Editing a nanobody against peptidase M15A

The target was bacterial peptidase M15A, or possibly one domain of it: MFGFGKLDWSDYPNFSADEFACSHCGKNKIKKELLDKLQELRTYLDFSFVISSGYRCSEHPAEIKKNTSGTHTQGIAVDILCRGDKAYKIITNAGDYGFTGIGVKQKGNDRFIHLDIASLSNGKVRPTVWSY

The starting nanobody, with both chains numbered sequentially: QVQLQESGGGLVQAGGSLRLSCAASGSDVEFSMITWYRQAPGKQREWVATMRPGGTIYYASSVEGRFTLSRDNAKNTVYLQMNSLKPEDTAVYYCNLKNENGNYWGQGTQVTVSS

Computed backbone of the complex, before any changes:
Amino acid sequence: MFGFGKLDWSDYPNFSADEFACSHCGKNKIKKELLDKLQELRTYLDFSFVISSGYRCSEHPAEIKKNTSGTHTQGIAVDILCRGDKAYKIITNAGDYGFTGIGVKQKGNDRFIHLDIASLSNGKVRPTVWSY
Amino acid sequence: QVQLQESGGGLVQAGGSLRLSCAASGSDVEFSMITWYRQAPGKQREWVATMRPGGTIYYASSVEGRFTLSRDNAKNTVYLQMNSLKPEDTAVYYCNLKNENGNYWGQGTQVTVSS
């Protein structure tokens, strides 16, 4: 009926497809449901989200040792480079926008927040927060 | 404002070596995620290598073992050492920097590997 399998990126004024492409294979299999929720959160918080990772293929170095398909491989996760008040605002608001997994890396030089929308249907027990 | 200047490209025979430089101003490479991409004419941009702010490095399988990413914090510069070059490495090479404030691109440097 309509363009199944393709996203209309004009629906996401604060994001472009390239930001979510796998750095290993170049493909972008990020899900519409993730982008919809991410855009709503970004609009509410009203500061730029710098995406360091979106979709990751199963051969991505960060994914290759996992026993089960990760949320990035399923196209339902994003890592946002942030610290300080930006990280705080993301963490404290993400649940209200439908994010169910929150991974926190807020020490050292490489600081980011992981957000995902996983559930048991994705092989993940949610909601949850973890630290790296 | 962050600016990136790539250099070090050129013409080289297959089997040769080149070192690309990505010099940054307006942001410290030490605290940034640095990625090299390449694009041959008429092809999609291809990921080459990434250094995360913490120093972890990933390479595309097509270049692993031949290319080495390194960083000189005093010069605020990232290097891509390219050894055992092949004609299929011919492309414009782009440096990309991400930090918490934005996503920045250089203008690219041409690498041409002749057989």

All structures and outcomes here are model predictions, and none was measured.

The first variant changed binder F to Y at position 31, P to L at 53 and E to F at 100. F31 in CDR1 had touched target N109, P53 in CDR2 had touched N109 and D110, and E100 in CDR3 had formed a salt bridge with R83. Predicted binding was stronger, and this became the parent. Y31 kept N109, L53 additionally reached L81, and F100 lay against L81, C82, R83 and R111. Binder R52 gained hydrogen bonds to target S52, and binder Y58 reached H60. Added nonpolar contact probably outweighed the lost salt bridge, though no single edit could be credited.

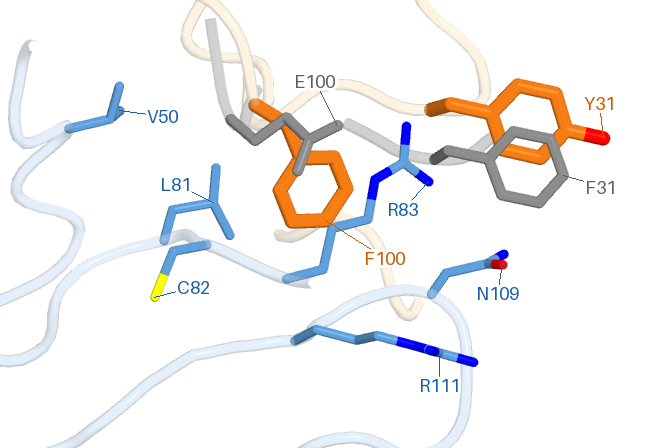
E to F at 100 and F to Y at 31 near target L81, C82, R83 and N109, with old side chains gray, new ones orange and target residues blue. Each close-up shows one of several predicted models, with close polar atoms joined by dashes; the discussion ignores those that don't recur across predictions.

Next came L to P at position 53 and F to D at 100, replacing two residues that touched target L81. The model suggested this variant may well bind less tightly than the parent, which stayed. D100 made a salt bridge with R83, and it and binder N101 hydrogen-bonded to K86. However, neither edited residue reached L81, and binder R52 lost its bonds to target S52. The new polar contacts apparently could not compensate.

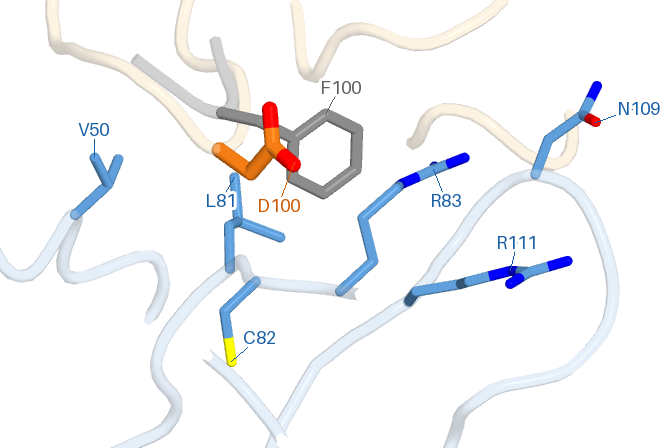
F to D at 100 near target L81, C82 and R83.

Another variant changed F to K at position 100 and N to G at 103. F100 had covered the target patch from L81 to R83, while N103 only grazed E19. The edits appeared to impair predicted binding severely and were dropped. No reliable binding arrangement emerged. Lysine beside target R83 and R111 might be repelled, and glycine might loosen the loop, but neither explanation could be checked.

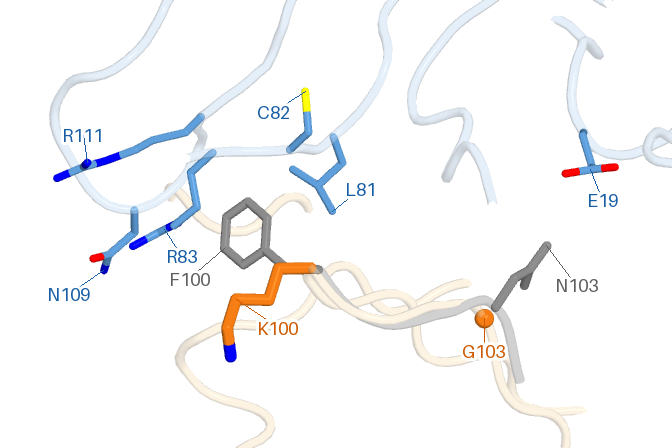
F to K at 100 and N to G at 103 near target E19, L81, R83 and R111.

T to I at position 56 altered a CDR2 residue with no consistent target contact. Its computed binding was judged about equivalent, so the parent stayed. Isoleucine made no lasting contact either, and presumably had nothing to bury its nonpolar surface against.

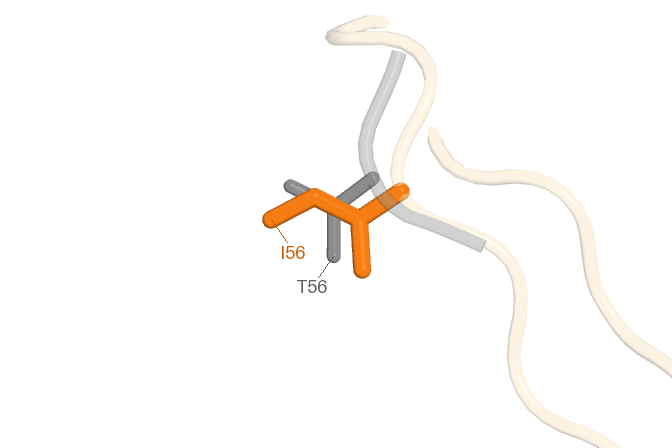
T to I at 56, with no target residue close enough to show.

Y to E at position 31 came with L to V at 53. Both old residues had touched target N109, and L53 also met L81 and D110. Under these edits, predicted binding was far worse, and they were discarded. E31 hardly met N109, V53 fell short of L81, and binder R52 again lost its bonds to target S52. Leucine's extra length may have mattered both for reaching L81 and for positioning its neighbor.

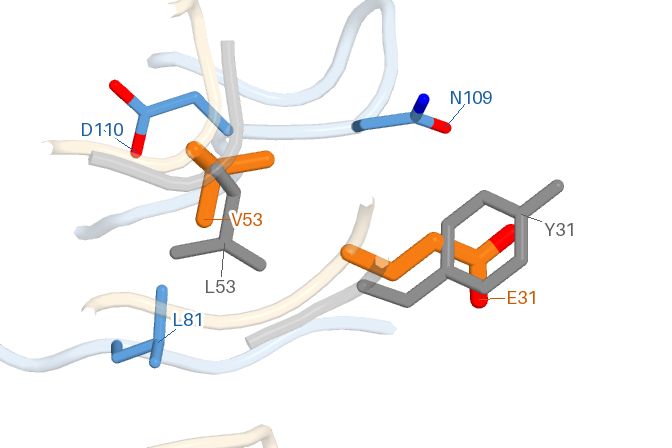
L to V at 53 and Y to E at 31 near target L81, N109 and D110.

The next variant changed M to T at position 33, R to K at 52 and G to Y at 102. Binder M33 had rested on target S52, binder R52 had bonded to target S52 and D110, and G102 had brushed V50. Modelled binding was much weaker, and the parent stayed. The complex could not be placed with confidence. Lysine keeps arginine's charge but has fewer hydrogen-bonding options, although any of the edits could have been responsible.

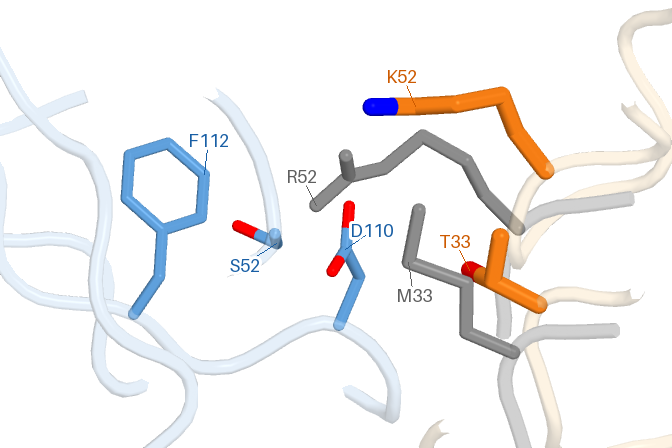
R to K at 52 and M to T at 33 near target S52 and D110.

Y to I at position 59 was paired with N to Q at 103. The old residues, in CDR2 and CDR3, had only skimmed target H24 and E19, respectively. By prediction, this variant may well bind more tightly, and it became the parent. Q103, one carbon longer, hydrogen-bonded to E19, while I59 remained marginal. Elsewhere, binder Y37 met D18, binder Y58 met S23, and binder S61 formed a backbone hydrogen bond with H24. The nanobody may have seated more closely, through either edit or both.

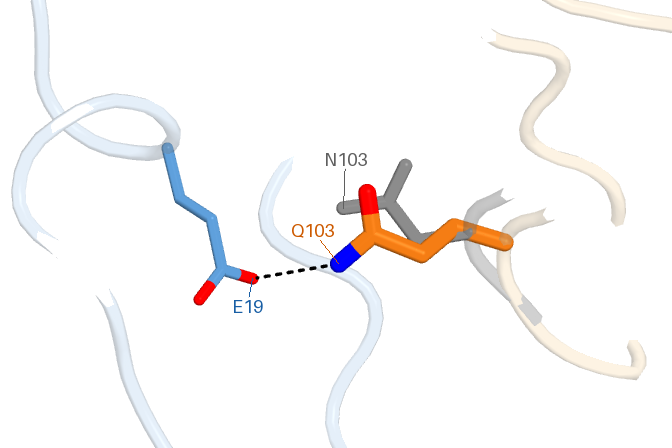
N to Q at 103 near target E19.

K to R at position 98 altered a CDR3 residue that lay against target V50 and hydrogen-bonded to the backbone of I51. The edit appeared to improve predicted binding and was carried forward. R98 made the same contacts, so these did not explain the gain. Its broad guanidinium group may simply have suited the site better.

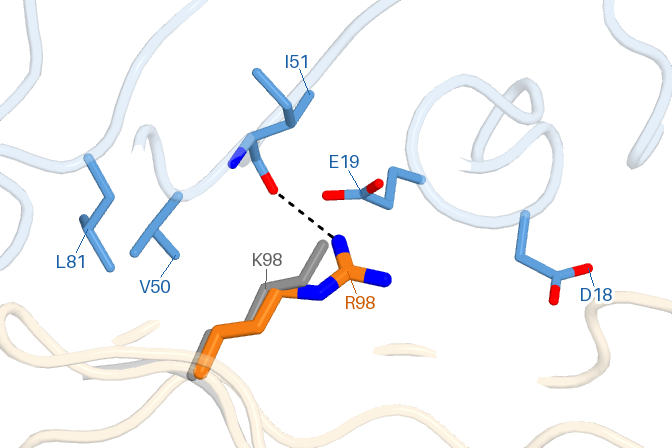
K to R at 98 near target V50 and I51.

F to Y at position 100 added a hydroxyl to the ring touching target L81, C82, R83 and R111. By now this residue's backbone also bonded to K86. Computed binding was judged about equal to the parent's, and F100 stayed. Tyrosine kept those contacts and added hydrogen bonds to the backbones of N109 and R111. These perhaps only repaid the cost of taking the hydroxyl out of water.

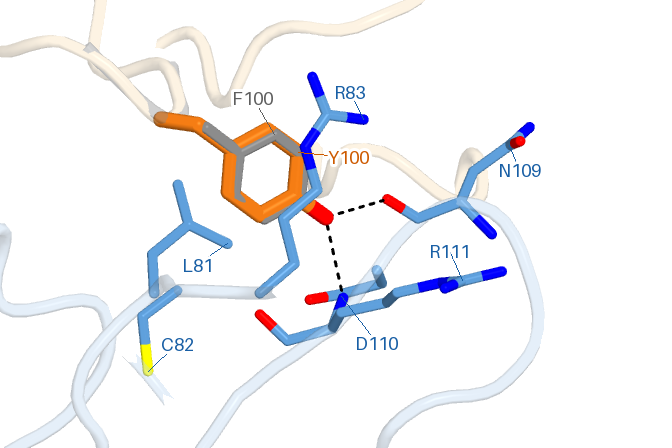
F to Y at 100 near target L81, R83, N109 and R111.

R to K at position 98 and F to E at 100 restored two starting residues. R98 had engaged target V50 and I51, and F100 the patch around L81. Predicted binding was far worse, and the parent was kept. K98 held the same contacts, but E100 touched only R83, through a salt bridge, and binder Y37 lost D18. Lysine had already fared worse than arginine at 98, and losing the ring probably added to the damage.

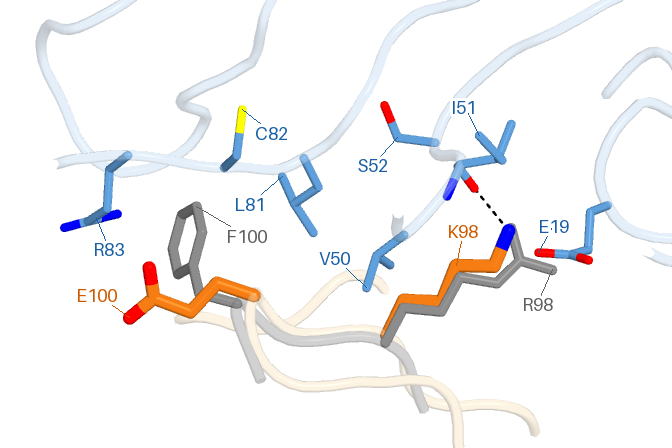
F to E at 100 and R to K at 98 near target V50, I51, L81 and R83.

Y to E at position 31 was then made alone, replacing the ring against target N109. Predicted binding was about the same, and the edit was not kept. E31 had no stable contact, so touching N109 from here seemed dispensable. This pointed to valine at 53 as the likelier cause of the earlier paired loss, although the parent had since changed.

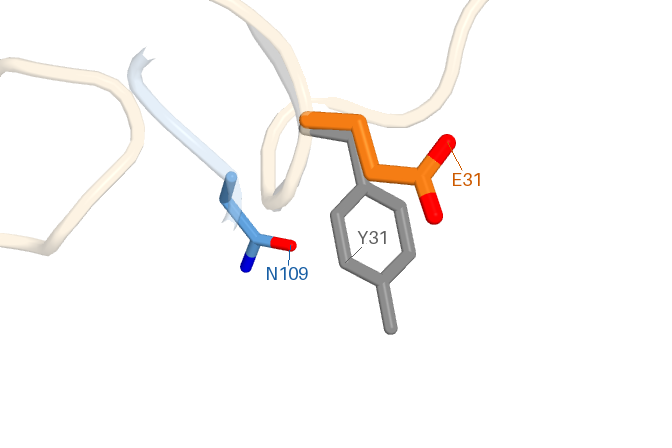
Y to E at 31 near target N109.

Y to R at position 31 came with G to K at 54. Y31 had touched target N109, and G54 in CDR2 had just grazed D110. The prediction was that this variant may well bind less tightly, so the parent stayed. R31 made no lasting contact, while K54 lay against D110 without forming a salt bridge. Since position 31 had tolerated losing its contact, suspicion fell on replacing glycine, which permits backbone angles that lysine disfavors.

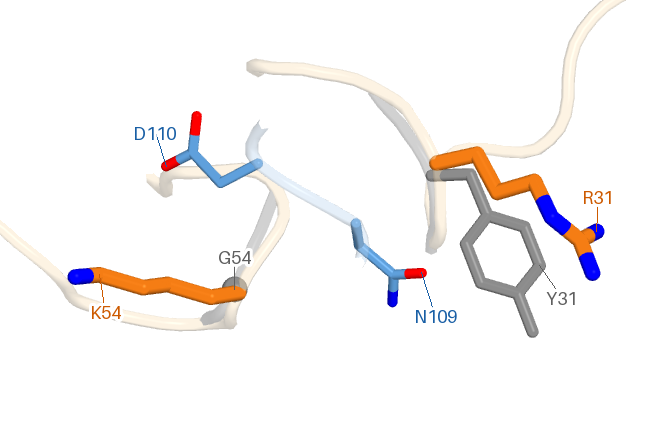
G to K at 54 and Y to R at 31 near target N109 and D110.

Another variant changed R to Y at position 52 and F to V at 100. Binder R52 had linked target S52 and D110, while F100 covered L81, C82, R83 and R111. The pair appeared to impair predicted binding greatly and was dropped. Y52 bonded to target S23 and the S52 backbone but lost the salt bridge, and V100 touched only L81 and C82. Binder L53 also lost N109, and binder S61 its bond to H24. Both the missing charge and the smaller nonpolar surface may have contributed.

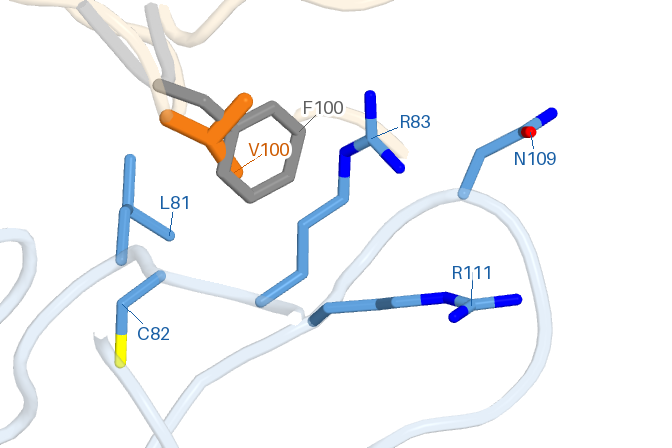
F to V at 100 near target L81, C82, R83 and R111.

Y to N at position 31 put a small amide in place of the ring on target N109. Its computed binding was judged roughly equivalent, and Y31 stayed. N31 scarcely touched N109, again suggesting that this contact contributed little.

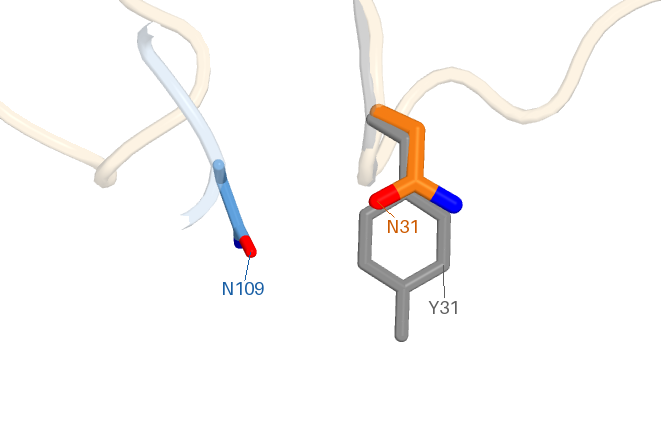
Y to N at 31 near target N109.

M to F at position 33 altered the CDR1 residue resting on target S52. Under this edit, predicted binding was far worse, and methionine stayed. F33 still touched that serine, so the contacts did not explain the loss. A rigid ring may have fitted poorly where flexible methionine could adapt.

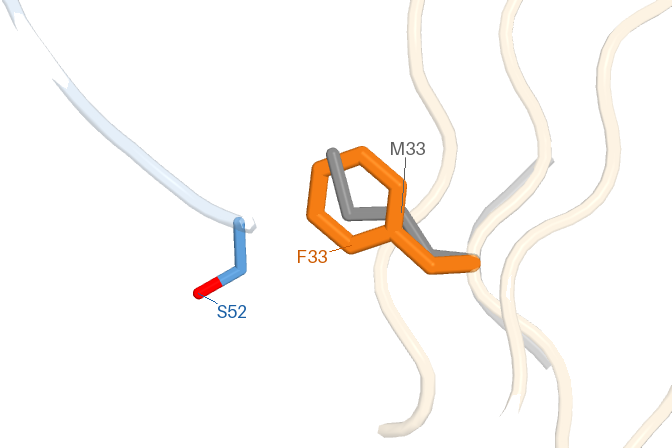
M to F at 33 near target S52.

L to E at position 53 replaced the leucine against target L81, N109 and D110. Modelled binding was weaker, and the parent stayed. E53 reached all three but put its negative charge near D110, and binder R52 lost its bond to the target S52 backbone. Repulsion probably spoiled an otherwise adequate reach.

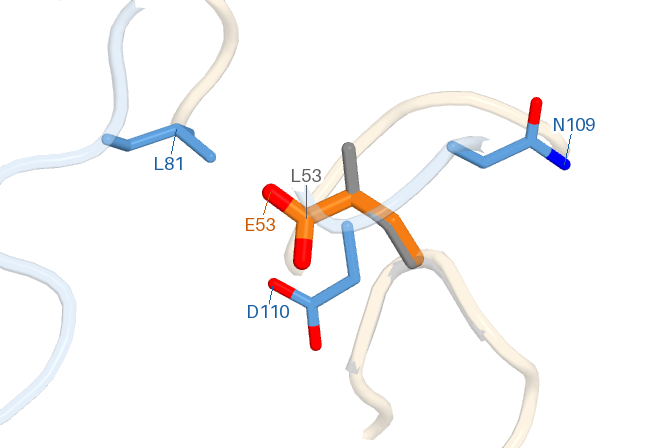
L to E at 53 near target L81, N109 and D110.

The best design carried Y31, L53, I59, R98, F100 and Q103, and was predicted to bind far better than the start: QVQLQESGGGLVQAGGSLRLSCAASGSDVEYSMITWYRQAPGKQREWVATMRLGGTIYIASSVEGRFTLSRDNAKNTVYLQMNSLKPEDTAVYYCNLRNFNGQYWGQGTQVTVSS

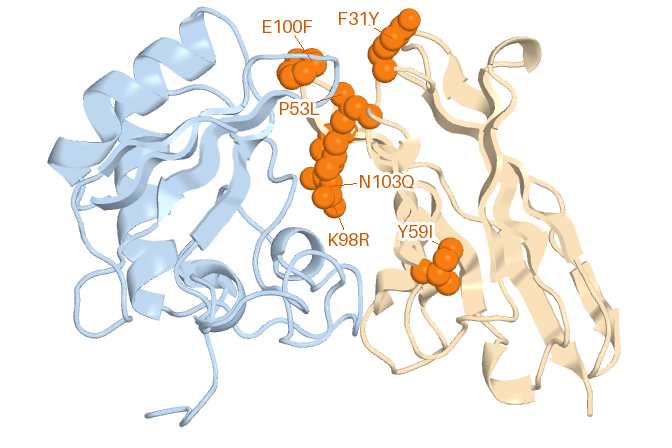
The final complex, with the target pale blue, the binder pale orange and side chains that differ from the start as orange spheres.

The predictions favor an aromatic ring, F or Y, at binder position 100, covering target L81, C82, R83 and R111. They favor leucine at 53, long enough to reach L81 and uncharged beside D110, and arginine over lysine at 98, against V50 and I51. They also support keeping methionine at 33 against target S52 and, less directly, arginine at 52 to link target S52 and D110. I59 and Q103 were favored as a pair, while binder Y37, R45, W47, Y58 and S61 supplied further contacts around target D18, S23, H24 and P61. Positions 31 and 56 looked tolerant. The predictions disfavor phenylalanine at 33 and glutamate at 53. Judging from combined edits, they also disfavor shorter side chains at 53, lysine at 54, and small or charged residues at 100, even those that form a salt bridge with target R83.